The target is a DUF3168 domain-containing protein from an unclassified Microbacterium, possibly a single domain of it.

Target sequence: MLRAHIDAAKALAAGHEYIDPGDVYEVFRDSGATAVAGNYLVLTVTIRGYAGERNTAPEDVAGDYSVEVKWRVVTVDAGGLVDLVDALRTQFVGQRLEVAGRACSPFTSDMDEARHDSNARLFYQDIYFETVSSRSA

Starting binder: SRTYNVSSDEAIEKAFDEIIAEVDANGGRPTPEQVAEYKRVLEAAEARGMGRIAFFLRFLIEEWEEMEREEEEAQ

Predicted structure:
Amino acid sequence: MLRAHIDAAKALAAGHEYIDPGDVYEVFRDSGATAVAGNYLVLTVTIRGYAGERNTAPEDVAGDYSVEVKWRVVTVDAGGLVDLVDALRTQFVGQRLEVAGRACSPFTSDMDEARHDSNARLFYQDIYFETVSSRSA
Amino acid sequence: SRTYNVSSDEAIEKAFDEIIAEVDANGGRPTPEQVAEYKRVLEAAEARGMGRIAFFLRFLIEEWEEMEREEEEAQ
Repeated sequence: MLRAHIDAAKALAAGHEYIDPGDVYEVFRDSGATAVAGNYLVLTVTIRGYAGERNTAPEDVAGDYSVEVKWRVVTVDAGGLVDLVDALRTQFVGQRLEVAGRACSPFTSDMDEARHDSNARLFYQDIYFETVSSRSA
Repeated sequence: SRTYNVSSDEAIEKAFDEIIAEVDANGGRPTPEQVAEYKRVLEAAEARGMGRIAFFLRFLIEEWEEMEREEEEAQ
């Protein structure tokens, strides 16, 4: 279930010409991100249920999951940061994940402020895309 | 619980790779004891000016701690 949402999020992002799948890393899987000399993106997908699939207050959203697709966009300059964040918003806002057996609502987005880490000499911004993933009938 | 060698830049680079491999083998969820050790490696990397490793490791630790906090609050 989680793997399918991760793979779908990567596929959706890769639809934009600015986003090279080779620059996309998964936060809990890939050590190679620290070796990248240029820009990269780090993906975290979190699925939140109502205390799991079967919670004790089912009358609001039974069998639905809140899915957060978080991207940390990391660049060597501020212009690249803006370009990649805009690219992710283009691919996600109002779009749906394609996950077998799930019906996903159109994404909404939120983001933190862009930041500069002077010690690492990197610019970065965290951007969040939210959807509800429901069982297909 | 494993402890990592932080006595040199090379040791810290190796420690970082091994941390990532350990977490990946563990399904992406380190224990609080492991996170405490990873913070020690982070501090060593920061002290040596190893900015890219420190940046990425700090992000990972923040993500792990946030997930733990959210799970506790949901219960």

All structures and outcomes here are computed predictions, judged at the interface, rather than measurements.

Problem: How do R52L and F55H, in the binder's third helix, affect the starting design?

Solution: The candidate scores below its parent sequence and has no reliable pose. Originally, R52 hydrogen-bonds to the target's V36 backbone, while F55 rests against target R72, V74, D117, A120, L122 and Y124. Either replacement could be responsible.

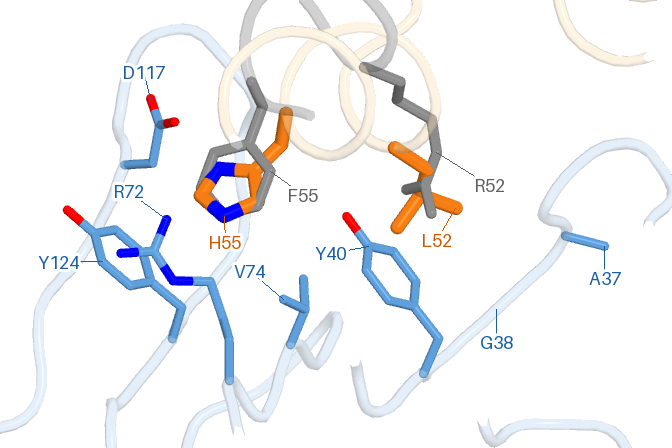
R52L and F55H near target Y40, V74 and Y124, with old side chains gray, new ones orange and target residues blue. The close-ups each come from a single predicted structure, whose polar contacts are dashed; the text goes by what most predictions agree on, which may be fewer bonds.

Problem: What follows from F16R in the first helix and E63D in the third?

Solution: The pair is predicted to be neutral and is not kept. R16 adds a hydrogen bond to target T34, and D63 retains the salt bridge to target K70. Lost packing at binder positions 55, 56, 60 and 63 may offset any gain.

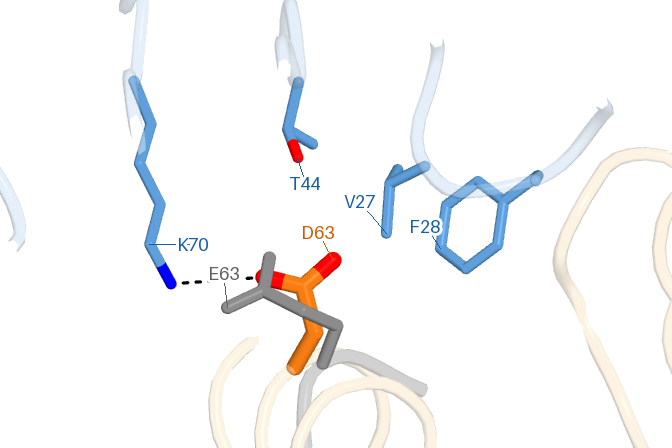
E63D near target T44 and K70.

Problem: How does F55W fare with M67S, further along the same helix?

Solution: The modelled interaction gets weaker, and the binder's placement becomes uncertain. Tryptophan may crowd F55's site, while serine may forfeit M67's contact with target F28.

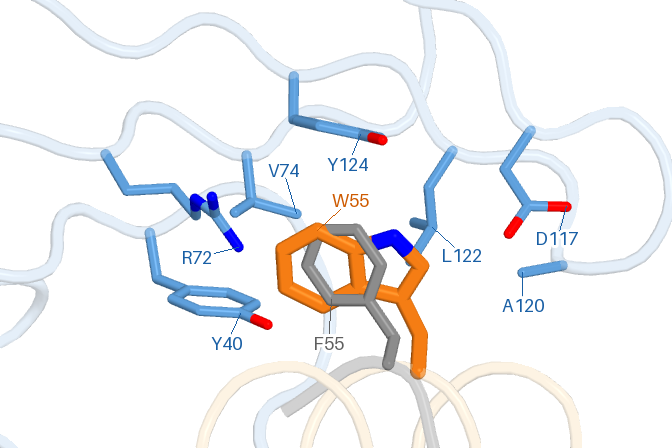
F55W among target R72, V74 and Y124.

Problem: What do E63H and M67F do together?

Solution: The candidate scores level with the parent sequence, which stays. H63 trades the salt bridge to target K70 for packing against target F28 and T44, while F67 finds no lasting partner. Neither original contact appears indispensable.

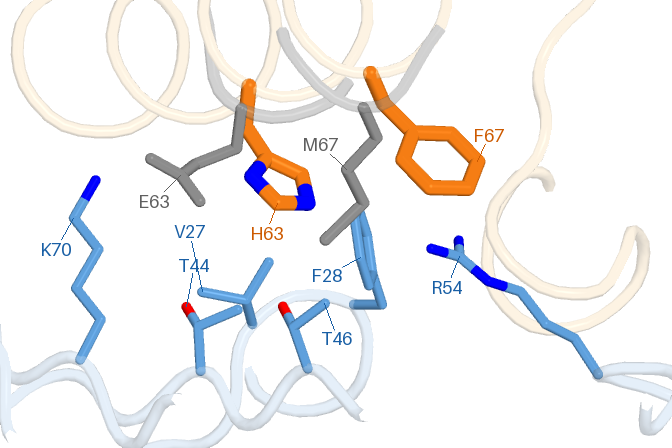
E63H and M67F near target F28, T44 and K70.

Problem: Both F55M and L60F keep their positions hydrophobic. What is the result?

Solution: The candidate is predicted to bind worse, without a dependable pose. Methionine lacks F55's flat ring, and phenylalanine is bulkier than L60, which touched target V27. Shape may matter as well as hydrophobicity.

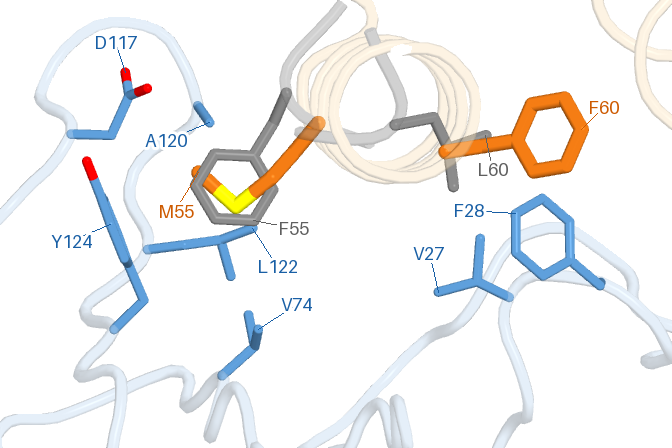
F55M and L60F near target V27, V74 and Y124.

Problem: What happens with R52Q and F59L?

Solution: They are predicted to be deleterious, leaving the docking unresolved. Glutamine has less reach than R52, and leucine may cover less of F59's site on target V27, V42, K70 and R72.

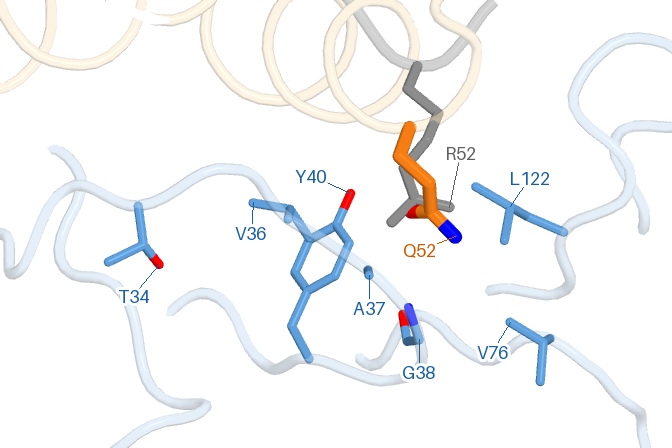
R52Q near target V36 and L122.

Problem: What is the effect of D24S alone, in the first helix?

Solution: The modelled interaction hardly changes, and D24 stays. Both residues lie against target R29, suggesting that this contact does not need a negative charge.

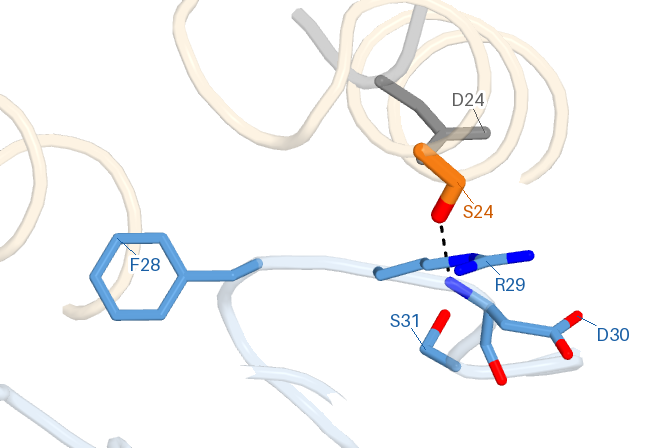
D24S beside target R29.

Problem: How do F56L and E70N, in the third helix, compare with the parent sequence?

Solution: They score about the same and are dropped. L56 still meets target T34 but loses A33 and V42. N70 only grazes target R48, formerly a salt-bridge partner. The contacts do not explain why these losses cost so little.

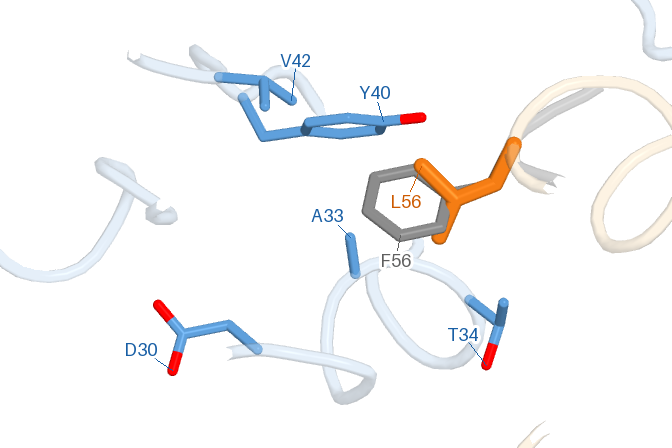
F56L near target A33, T34 and V42.

Problem: What comes of pairing the loop replacement G27D with F56I?

Solution: This candidate is predicted to bind better and becomes the parent sequence. D27 forms a salt bridge with target R29, where glycine had no stable contact. I56 keeps only target T34, and binder F55 loses target R72. The bridge plausibly outweighs these losses, but its effect is not isolated.

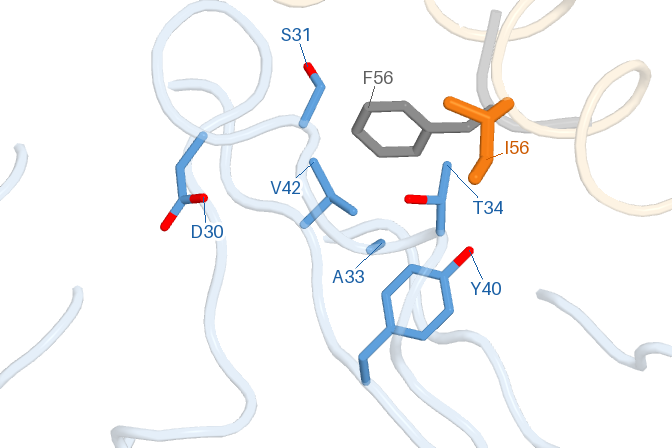
F56I near target T34 and V42.

Problem: What does F55I do by itself?

Solution: The modelled interaction gets much weaker, and no trustworthy pose emerges. Branched isoleucine probably cannot reproduce the ring's fit against target V74, L122 and Y124. Here the loss traces to position 55 alone.

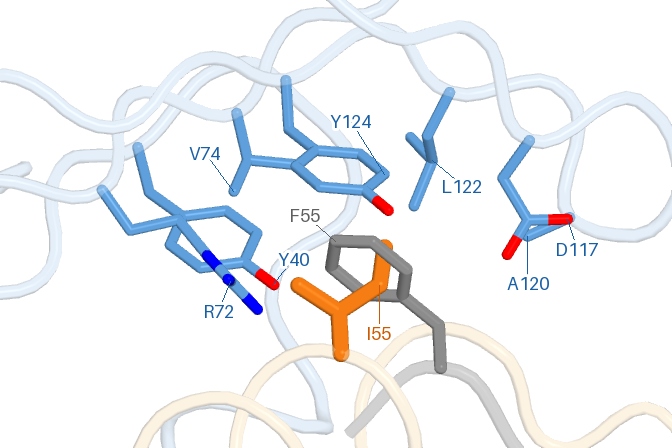
F55I facing target V74, L122 and Y124.

Problem: How does the binder respond to F55Q with W64Q?

Solution: It scores far below the parent sequence and cannot be placed with confidence. Polar amides replace both F55 and the W64 ring that touched target F28, probably sacrificing nonpolar packing.

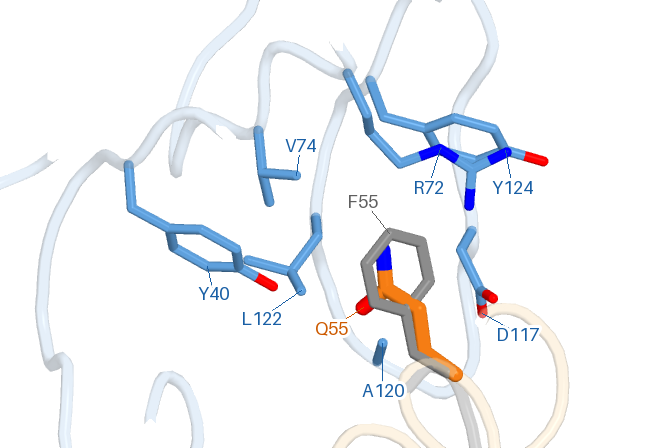
F55Q, laid onto the earlier design's pose, near target V74 and Y124.

Problem: What is expected from R52M and R58K?

Solution: The pair is predicted to be strongly deleterious, with the pose in doubt. Methionine's side chain cannot donate R52's hydrogen bond to target V36. Lysine keeps the charge with which R58 paired with target D117, though its geometry differs.

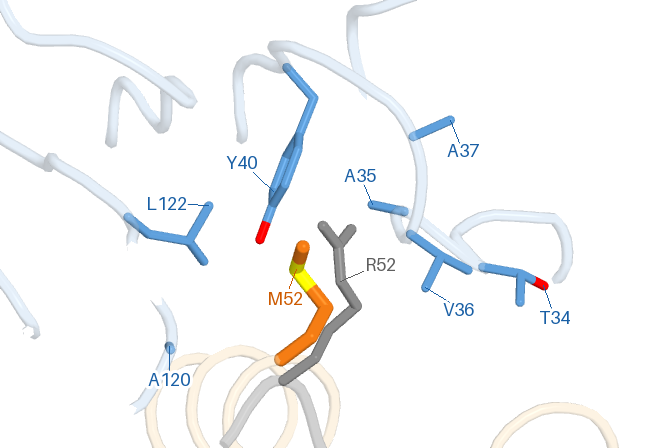
R52M near target V36 and A37.

Problem: And R52Y alone?

Solution: It is predicted to bind far worse, again without a settled pose. Tyrosine can donate a hydrogen bond, but arginine's flexible reach and charged tip may be what suits the target's V36 backbone.

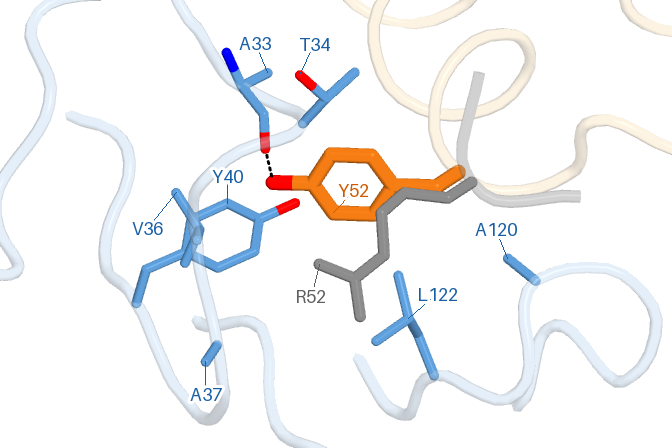
R52Y near target V36 and Y40.

Problem: E66R reverses a charge in the third helix. How does it score?

Solution: It scores above the parent sequence and is carried forward. E66 had no consistent partner, whereas R66 forms a salt bridge with target E68, and binder E63 gains a hydrogen bond to target T44. These gains apparently outweigh like charges nearby: R66 with target R48 and K70, and binder E70 with target E68.

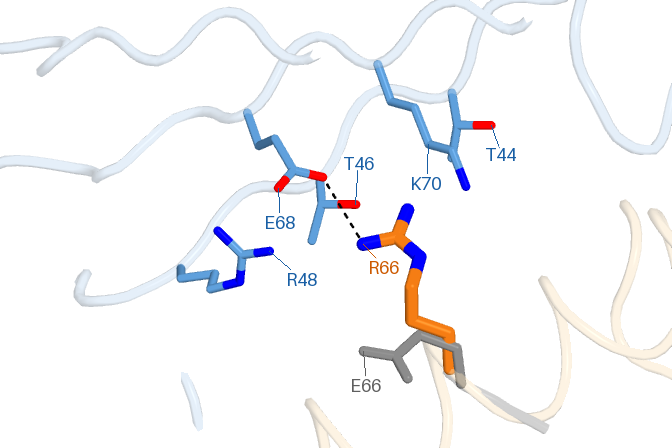
E66R among target R48, E68 and K70.

Problem: What happens when I20M, in the first helix, accompanies the reversion I56F?

Solution: The modelled interaction gets stronger, and both are kept. I20 touched target S31 and G32, whereas M20 extends along F28 through S31. I56 met target T34 and A35, whereas F56 covers V27, A33, T34 and V42. Binder F55 regains target R72, though W64 loses target F28. Broader packing at either position could account for the gain.

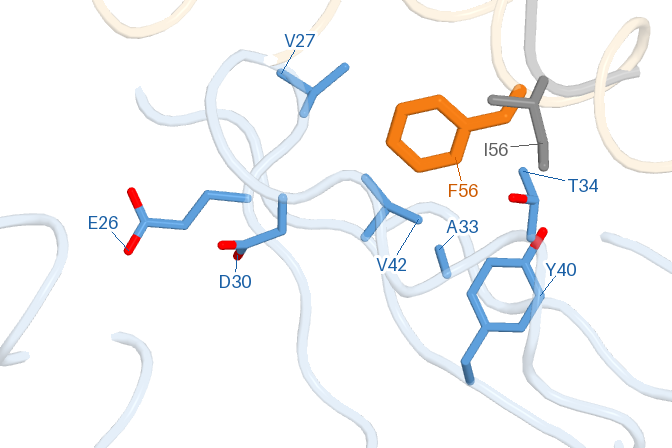
I56F near target V27, A33, T34 and V42.

Problem: What results from D17P in the first helix and E71D in the third?

Solution: The pair is predicted to be strongly beneficial and enters the parent sequence. P17, like D17, only brushes target S31. D71 forms salt bridges with target R48 and R54, where E71 had no persistent contact. Elsewhere, binder D24 and R29 gain hydrogen bonds to the backbones of target F28 and R54, respectively, and binder E62 pairs with target R72. The binder may have settled differently, and neither replacement can be credited alone.

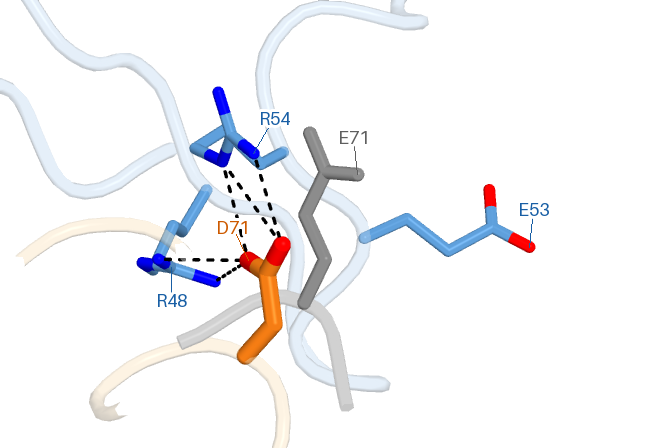
E71D beside target R48 and R54.

Problem: How do M20H and F56K fare?

Solution: The candidate is predicted to bind much worse. H20 keeps its neighbours and hydrogen-bonds to the target's V27 backbone. K56 bonds to the backbones of target A33 and T34 but loses V27 and V42. The hydrogen bonds just gained by binder D24 and R29 disappear. The new polar contacts seemingly cannot repay these losses.

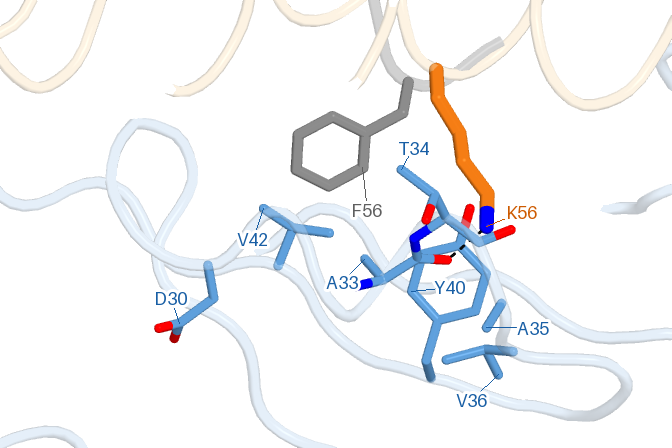
F56K near target A33, T34 and Y40.

Problem: What does F16Y, in the first helix, change?

Solution: It is predicted to be neutral, so F16 remains. Tyrosine preserves packing against target S31 and T34 and adds a hydrogen bond to the S31 backbone, perhaps only repaying the cost of shedding water.

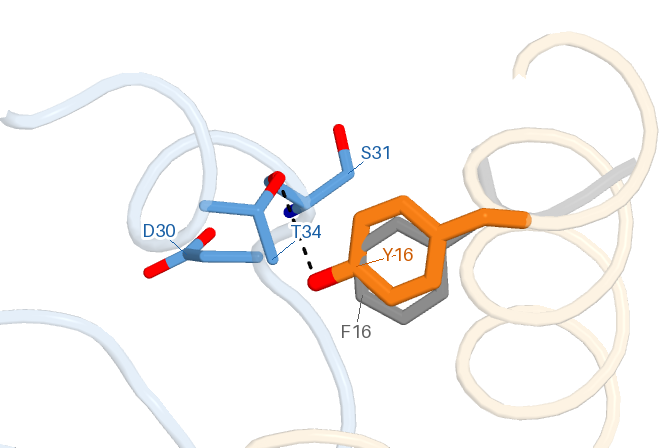
F16Y beside target S31 and T34.

The best design carries D17P, I20M, G27D, E66R and E71D. It has a confidently modelled interface and is predicted to bind far better than the start.

Final binder: SRTYNVSSDEAIEKAFPEIMAEVDANDGRPTPEQVAEYKRVLEAAEARGMGRIAFFLRFLIEEWERMEREDEEAQ

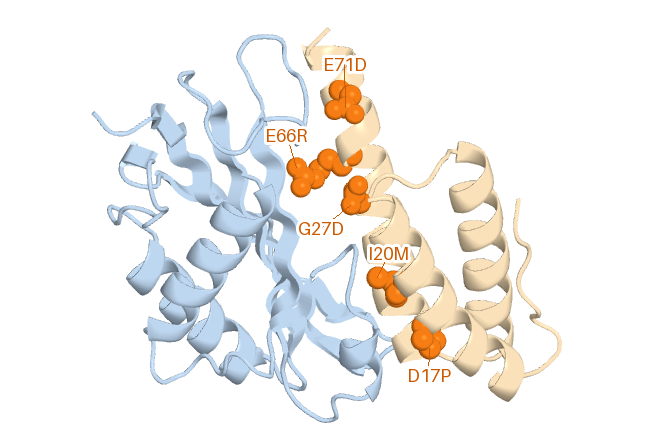
The final complex, with the target pale blue, the binder pale orange and side chains that differ from the start as orange spheres.

Against this target, the predictions favor a hydrophobic core on the binder's third helix: F55 against target V74, L122 and Y124, and F56 and F59 against target V27 and V42. Beside it, they favor arginine at 52, bonding to the target's V36 backbone. Positions 52 and 55 look the least forgiving, since every candidate altering either scores lower. Position 56 tolerates leucine or isoleucine, and positions 16, 24 and 63 also accept alternatives.

Around that core, the predictions favor methionine at 20 along the target's F28–S31 stretch, arginine at 66 facing target E68, and aspartate at 71 facing target R48 and R54. Only R66's benefit is shown in isolation. They argue against replacing R52 or F55, and against trading hydrophobic packing at 20 and 56 together for polar contacts.